# Minibinder interface notes: the HxlR-type HTH protein from Herbaspirillum

The target is an HTH hxlR-type domain-containing protein from Herbaspirillum, possibly one domain of it.

Target sequence: MPADAPARRRAPTGARTPHQASLQECPVARTLQLIGEWWTVLIVRDAFSGLTRFDQFRRSLDISPAILTKRLQALVDAGIMVRRRYNEHPPRDEYLLTESGRALRPVIAALRDWGEQHFGREQLEAEEQEHAQACVARR

Starting binder, the first reference: PPGSLSDAERAQFQRIQEQFLDDMGDPDATAAMAERAAEFEALLRDYERRGKLSPEERFELRQQLWFMRRMLRRRQ

In silico complex, binder last:
Amino acid sequence: MPADAPARRRAPTGARTPHQASLQECPVARTLQLIGEWWTVLIVRDAFSGLTRFDQFRRSLDISPAILTKRLQALVDAGIMVRRRYNEHPPRDEYLLTESGRALRPVIAALRDWGEQHFGREQLEAEEQEHAQACVARR
Amino acid sequence: PPGSLSDAERAQFQRIQEQFLDDMGDPDATAAMAERAAEFEALLRDYERRGKLSPEERFELRQQLWFMRRMLRRRQ
């Protein structure tokens, strides 16, 4: 039976539940608190594709403006992106990856590599064949 | 490791990408988008064969090409 909490002095297990403490101390879980939301990872993916403007992200993701606004602001608050006003008339902003944000490159690459290996393998092979054939034809 | 792109070479890729992104906002520009994507791919393949790309540059340029191909697919 669990011991009474008031007697825990030397090495208290103090946490409310073990899984809650593990999630808070786990670097993976803490990372997911920043980028574990569905749209957030896709925004970062598209930033590595060269997108910087709100309308570019919106068109690429078919995401509501309200959700996109919140996700971009969260990325800025986390220090993963920075918002830069580069034109005043009309007002225009860019969202750029910081050094911390660019450090996510291996994470995006691993997700893509894993997904390519474990999803639609037959489809990926057909698309690669079609792509290779197109390259030869253009030589 | 292989050398990295010069500023002029980087600007060449950037110009093609910027044209693609501009055309992306025009519903009648699918043919122009396809032309930009093919131009980008040919240039990327040439630089890959010559070993001119760092691993980071190769990743980013391949990601840009993937994006262009994806957006073209959505136009069809």
């Amino acid at each position: 039976m669990p011991a009474d909490a008031p007697a825990r002095r030397r090495a208290p297990t103090g946490a409310r539940t073990p899984h809650q403490a593990s999630l808070q101390e786990c670097p993976v879980a803490r990372t997911l608190q920043l980028i574990g939301e569905w749209w957030t990872v896709l925004i970062v993916r598209d930033a590595f594709s060269g997108l910087t403007r709100f309308d570019q992200f919106r068109r690429s993701l078919d995401i509501s403006p309200a959700i996109l606004t919140k996700r971009l602001q969260a990325l800025v608050d986390a220090g993963i992106m920075v918002r830069r006003r580069y034109n005043e008339h009309p007002p225009r902003d860019e969202y750029l990856l910081t050094e911390s944000g660019r450090a996510l490159r291996p994470v995006i690459a691993a997700l893509r590599d894993w997904g390519e290996q474990h999803f639609g393998r037959e489809q990926l092979e057909a698309e690669e064949q079609e792509h290779a054939q197109a390259c030869v034809a253009r030589r | 490791p292989p050398g990295s792109l010069s500023d002029a070479e980087r600007a060449q890729f950037q110009r093609i990408q910027e044209q693609f992104l501009d055309d992306m906002g025009d519903p009648d520009a699918t043919a122009a988008m396809a032309e930009r994507a093919a131009e980008f791919e040919a240039l990327l393949r040439d630089y890959e064969r010559r070993g001119k790309l760092s691993p980071e540059e190769r990743f980013e340029l391949r990601q840009q090409l993937w994006f262009m191909r994806r957006m073209l697919r959505r136009r069809q």

Every complex described here, and every judgement of how a replacement changed binding, was inferred from a structure prediction model's own rating of the interface; nothing was measured.

## Helix 1 beside S49

Round 1 was Q17N, on the binder's helix 1. Should the binder carry Q17N, its affinity for the target was predicted to rise, so N17 entered the reference. Q17 had used its side chain to hydrogen-bond to the backbone of the target's S49, and N17 kept that bond. The backbone of the binder's Q63, on helix 3, also gained a hydrogen bond to S49. Asparagine carries the same amide group on a shorter side chain, which probably explains why the original bond survived the change.

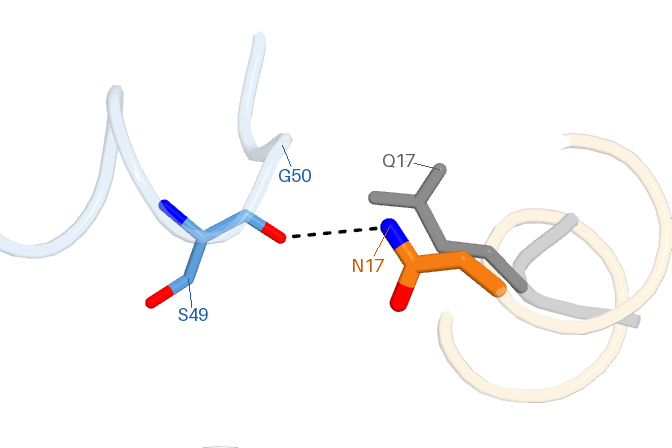
Close-up of Q17N, with the old side chain in gray, the new one in orange and the target's S49 and G50 in blue. Here and below, any dashes link polar atoms that lie close in one sampled model; the description keeps to bonds found in a majority of the models.

## Helix 3 beside F48, S49, R105 and R112

Round 2 was F59Q, midway along the binder's helix 3. Binding of this binder to the target, given F59Q, was predicted to drop, and the reference kept F59. That phenylalanine had packed against the target's F48, R105, I108, A109 and R112. Q59 kept only R112, through a hydrogen bond. Nearby, E56 lost its packing on R105, and Q63 lost both its packing on S49 and its backbone hydrogen bond there. A likely reason is that a polar side chain was a poor substitute for an aromatic one among partly greasy neighbors.

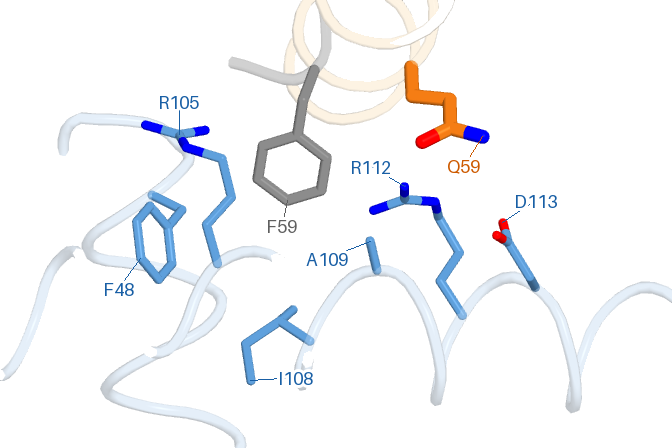
Close-up of F59Q with the target's F48, R105, I108, A109, R112 and D113.

Round 3 was E60A, one residue further along helix 3. What was modeled in this case was E60A, and it appeared to impair binding to the target badly, so E60 stayed. In the reference, E60 formed a salt bridge with the target's R105. A60 made only marginal contact with F48 and R105. Alanine is small and uncharged, so the loss of a negative charge facing an arginine probably mattered here.

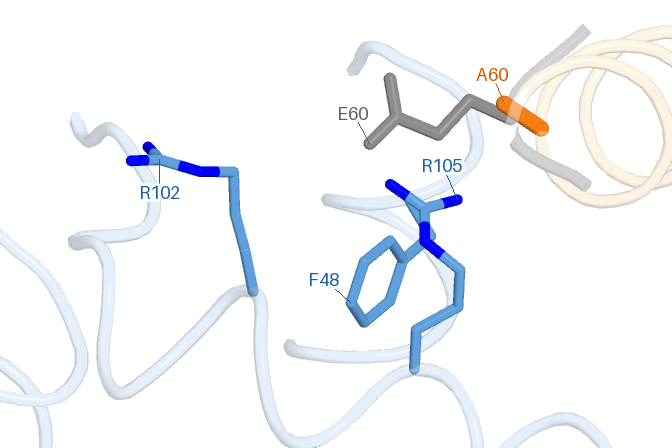
Close-up of E60A with the target's F48, R102 and R105.

Round 4 was Q63D, also on helix 3. Should the binder carry Q63D, its affinity for the target was predicted to fall a long way, and the reference was unchanged. Q63 had packed on the target's F48 and S49, with side-chain hydrogen bonds to S49 and R112 and a backbone hydrogen bond to S49. D63 gave these up for packing and a salt bridge with R112. The binder's R70 gained a salt bridge with the target's D46, while F59 lost its packing on F48, R105 and I108. Aspartate is shorter than glutamine, which may be why S49 was lost; the two new salt bridges evidently did not compensate in the prediction.

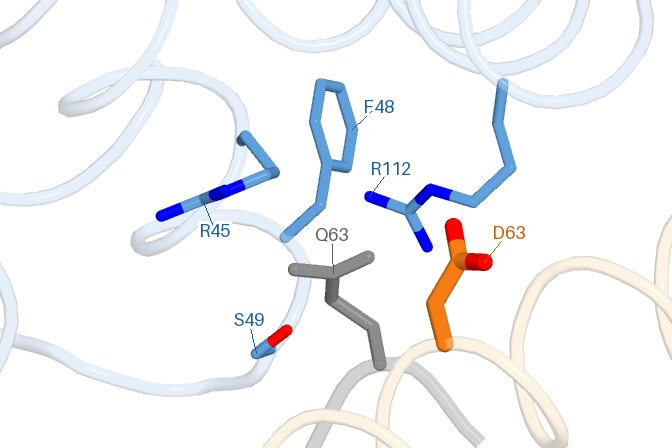
Close-up of Q63D with the target's R45, F48, S49 and R112.

Round 5 was F59L, a second replacement at position 59. Binding of this binder to the target, given F59L, was predicted to drop sharply, and F59 was retained. Where F59 had packed on F48, R105, I108, A109 and R112, L59 had just a slight contact with A109. Around it, E56 lost its packing on R105, E60 its salt bridge with R105, and Q63 its packing on S49. W66 gained packing on R112. Leucine is greasy but smaller than phenylalanine and not aromatic. Alongside F59Q, this suggests that the site needed a large aromatic side chain, not merely a nonpolar one.

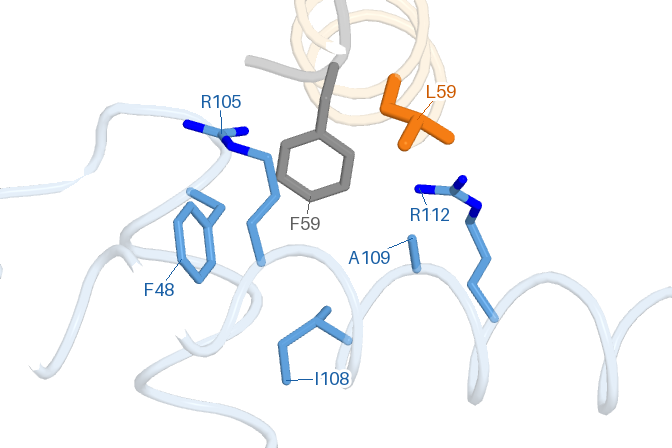
Close-up of F59L with the target's F48, R105, I108, A109 and R112.

Round 6 was Q63M, a second replacement at position 63. What was modeled in this case was Q63M, and it appeared to enhance binding to the target, so M63 joined N17 in the reference. The side-chain hydrogen bonds from Q63 to S49 and R112 disappeared, as did its packing on F48 and S49. M63 packed on the target's R45 instead, and the backbone hydrogen bond to S49 remained. Methionine is long and uncharged, and this may have let it lie against the arginine's side chain, where the shorter, charged D63 had made no such contact.

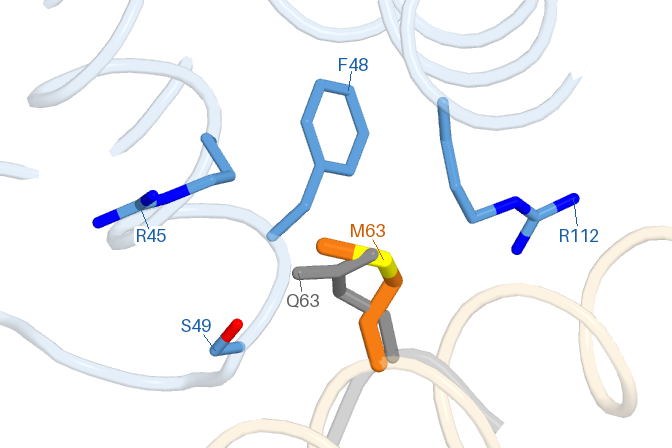
Close-up of Q63M with the target's R45, F48, S49 and R112.

Round 7 was E56F, near the start of helix 3. Should the binder carry E56F, its affinity for the target was predicted to fall, and E56 stayed in the reference. E56 had both packed on the target's R105 and formed a salt bridge with it. F56 kept the packing but, having no charge, could not keep the salt bridge. That was the visible difference, though the contacts alone did not show whether it caused the decline.

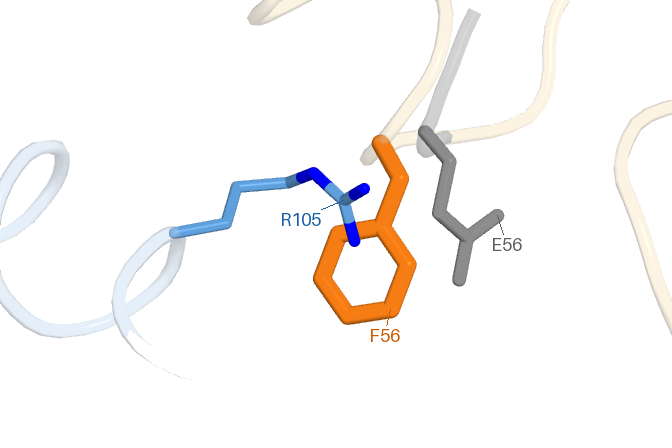
Close-up of E56F with the target's R105.

## L51 and Q56 beside helix 1, and R45 beside helix 3

Round 8 was L21V, on the binder's helix 1. Binding of this binder to the target, given L21V, was predicted to drop by a large margin, and L21 was kept. L21 had packed on the target's L51 and Q56; V21 reached only Q56. M24 also lost its packing on Q56, and R74 its hydrogen bond to the backbone of R59. New packing appeared at the far end of helix 3, from R70 to E128, R73 to E125 and R74 to A132. Valine is smaller than leucine, which probably cost the contact with L51.

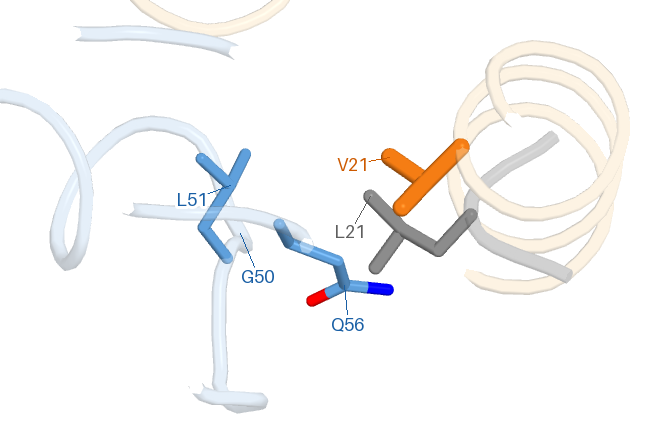
Close-up of L21V with the target's G50, L51 and Q56.

Round 9 was W66H, on helix 3. What was modeled in this case was W66H, and it appeared to impair binding to the target, so W66 remained. The tryptophan had packed on the target's R45, whereas H66 packed on R112. R70 gained a salt bridge with D46, the same one seen with Q63D, and again it came with a poorer prediction. Histidine is a smaller, more polar ring, so it probably offered less surface to pack against an arginine.

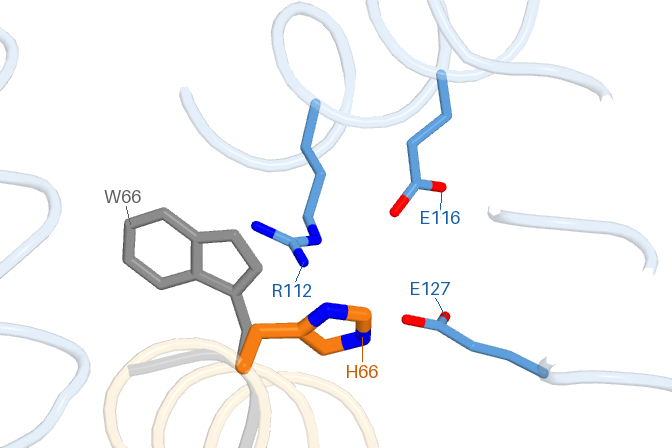
Close-up of W66H, the old binder laid onto the new pose, with the target's R112, E116 and E127.

## Helix 3 from E56 to R74

Round 10 was R74I, near the end of helix 3. Should the binder carry R74I, its affinity for the target was predicted to hold steady, and R74 was left in place. R74 had hydrogen-bonded to the backbone of the target's R59 and S60. I74 had no lasting contact with the target. Isoleucine cannot make such side-chain hydrogen bonds, so these two bonds seemed to contribute little to the predicted binding.

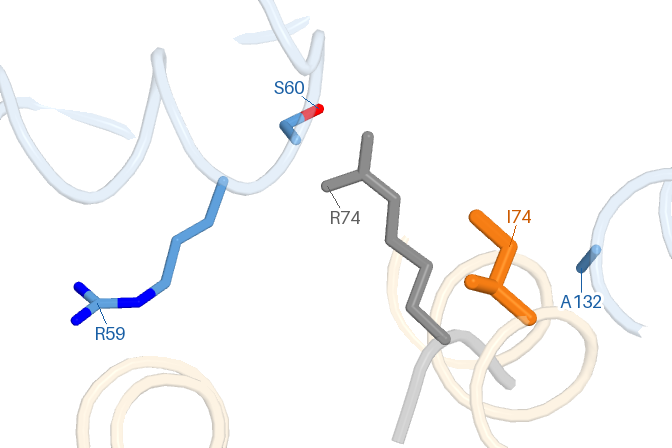
Close-up of R74I with the target's R59, S60 and A132.

Round 11 was E56P, a second replacement at position 56. Binding of this binder to the target, given E56P, was predicted to stay level, and the reference kept E56. P56 still packed on the target's R105 but lost the salt bridge, just as F56 had. M71 also lost its packing on S60. Since the salt bridge could go without a predicted penalty here, its loss does not by itself explain the decline with E56F. The contacts leave that difference open.

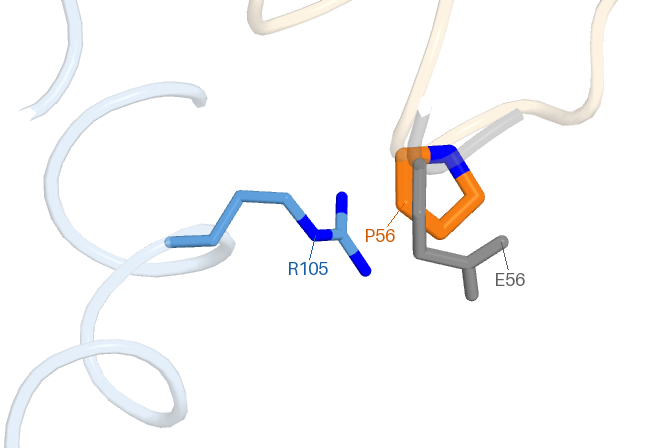
Close-up of E56P with the target's R105.

Round 12 was E60K, a second replacement at position 60. What was modeled in this case was E60K, and it appeared to impair binding to the target, so E60 stayed. In this reference model, E60 made only marginal contact with the target's F48 and R105, and K60 had a similarly faint contact with F48 alone. The contacts themselves changed little. The likelier reason is charge: lysine put a positive group near R105, where glutamate had offered a negative one. That fits the result with E60A, which also removed the negative charge.

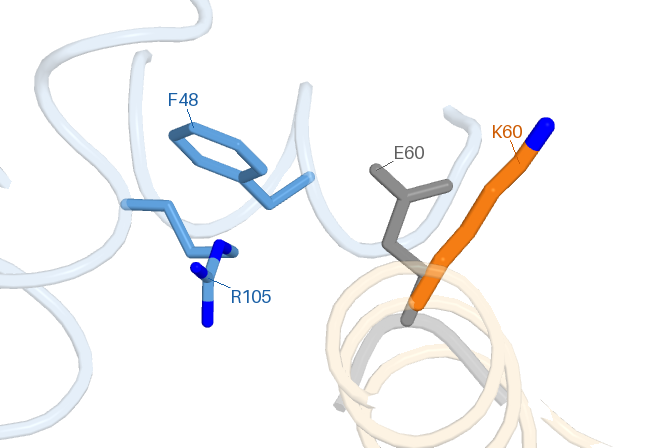
Close-up of E60K with the target's F48 and R105.

Round 13 was F67H, on helix 3. Should the binder carry F67H, its affinity for the target was predicted to rise, so H67 was carried forward with N17 and M63. F67 had packed on the target's S49, L51 and S60. H67 kept all three contacts and added a hydrogen bond to S60. Histidine is aromatic like phenylalanine but also polar, which probably suited a spot that mixes a leucine with two serines.

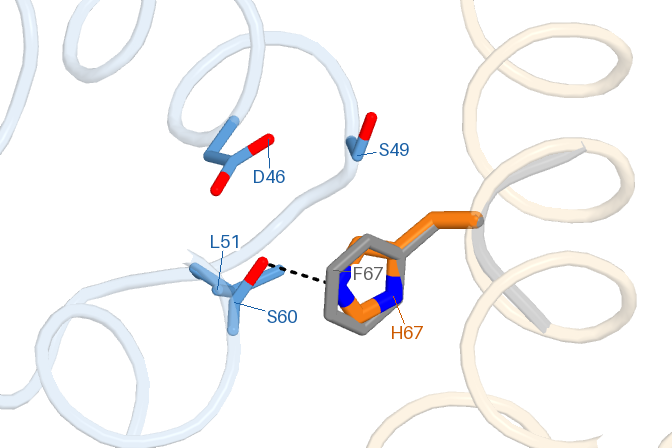
Close-up of F67H, the old binder laid onto the new pose, with the target's D46, S49, L51 and S60.

## Helix 2, and the target from G50 to S60

Round 14 was F40H, on the binder's helix 2. Binding of this binder to the target, given F40H, was predicted to stay level, and F40 was kept. Neither F40 nor H40 had a lasting contact with the target. The one change at the interface was that M63 gained packing on S49. With position 40 away from the target, a small effect was unsurprising.

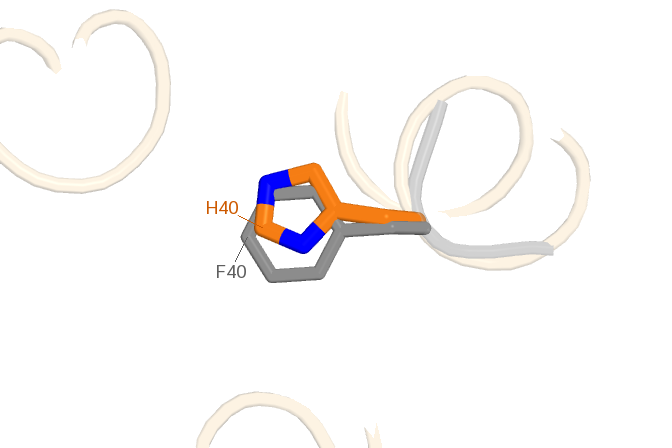
Close-up of F40H, the old binder laid onto the new pose, with no target residue close enough to be drawn.

Round 15 was L21I, a second replacement at position 21. What was modeled in this case was L21I, and it appeared to impair binding to the target, though less severely than L21V had. L21 stayed. I21 kept the packing on the target's L51 and Q56 and added G50, while H67 lost its packing on S60. Isoleucine is as large and as greasy as leucine, so neither size nor polarity accounts for the decline. The local contacts do not explain it either.

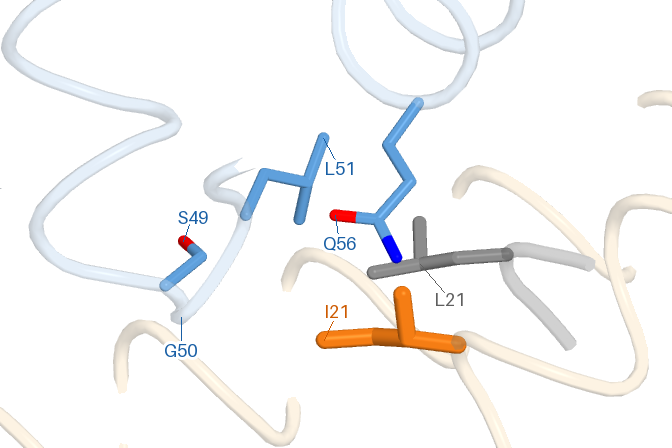
Close-up of L21I with the target's S49, G50, L51 and Q56.

Round 16 was G25Y, toward the end of helix 1. Should the binder carry G25Y, its affinity for the target was predicted to fall, and G25 was retained. The glycine had made only marginal contact with the target's R59. Y25 packed on D55 and R59, and its side chain hydrogen-bonded to the backbone of Q56. More contacts thus came with a poorer prediction, and nothing in the contacts says why.

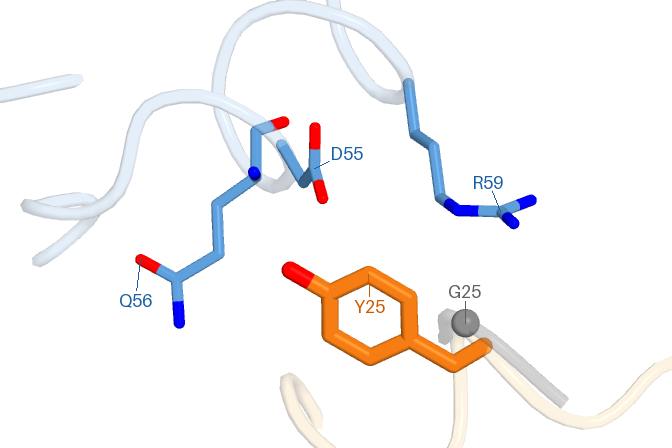
Close-up of G25Y with the target's D55, Q56 and R59.

Round 17 was M71Y, on helix 3. Binding of this binder to the target, given M71Y, was predicted to drop, and M71 was kept. M71 had packed on the target's S60; Y71 had only a faint contact with R59. H67 lost its packing on S60 as well. The bulkier, more rigid tyrosine probably fitted less well beside S60, though E56P had also cost M71 this contact without a predicted penalty.

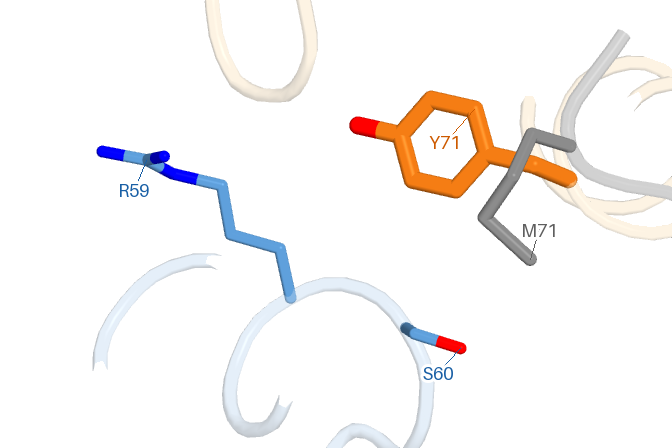
Close-up of M71Y with the target's R59 and S60.

Round 18 was D22A, on helix 1. What was modeled in this case was D22A, and it appeared to impair binding to the target, so D22 stayed. D22 had formed a salt bridge with the target's R53, and A22 had no lasting contact. L21 lost its packing on Q56, and H67 its packing on S60. Alanine has no charge to offer R53, which is the likeliest reason for the decline.

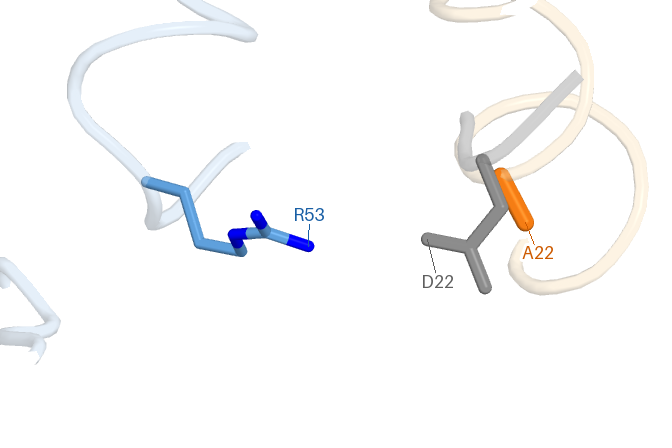
Close-up of D22A with the target's R53.

## The final design

The best design overall was the one reached in round 13, carrying Q17N/Q63M/F67H. It was predicted to bind far better than the starting design, and its modeled interface was a confident one. Each of the three replacements brought a predicted gain when it was added to the reference of its round.

Final binder sequence: PPGSLSDAERAQFQRINEQFLDDMGDPDATAAMAERAAEFEALLRDYERRGKLSPEERFELRMQLWHMRRMLRRRQ

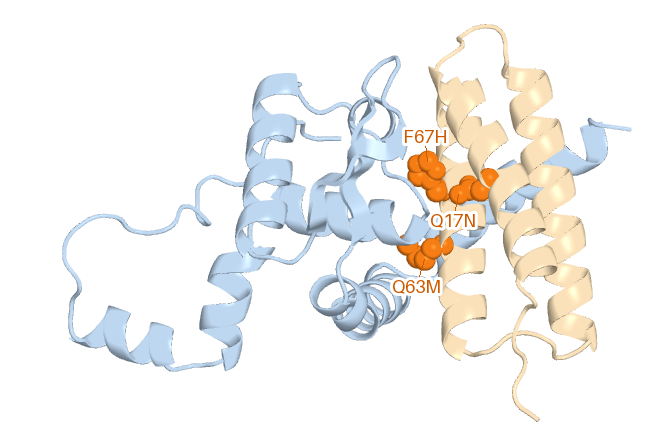
The whole final complex, with the target in pale blue, the binder in pale orange and the side chains that differ from the start as orange spheres.

## What this target wants from a binder

The predictions favor a binder whose helix 3 lies along the target's R45, F48, S49 and R105, with helix 1 covering S49 to Q56.

Position 59 had the clearest requirement. It favored phenylalanine, packed among F48, R105, I108 and A109, and both a polar and a smaller greasy replacement were predicted to weaken binding. Position 60 favored a negative charge near R105, since neutral and positive side chains both did worse. Position 66 favored tryptophan against R45 over histidine.

Position 63 favored a long, uncharged side chain: methionine was predicted to beat glutamine, and aspartate was much worse. Position 67 favored an aromatic ring that can also hydrogen-bond to S60, as histidine did. Position 71 favored methionine over tyrosine.

On helix 1, asparagine at 17 kept a hydrogen bond to the backbone of S49. Leucine at 21 was preferred to valine and isoleucine, although the contacts account only for the valine result. Aspartate at 22 was favored opposite R53, and glycine at 25 over tyrosine.

Other positions seemed more tolerant. R74 and F40 could each be replaced without a predicted change. Position 56 accepted proline but not phenylalanine, for reasons that remain unclear.

The main things to avoid are shrinking or polarizing position 59, removing the negative charge at 60 or 22, and placing a short acid at 63. It is also unwise to judge a replacement by its new contacts alone: Q63D, W66H and G25Y all gained some and were still predicted to bind less well.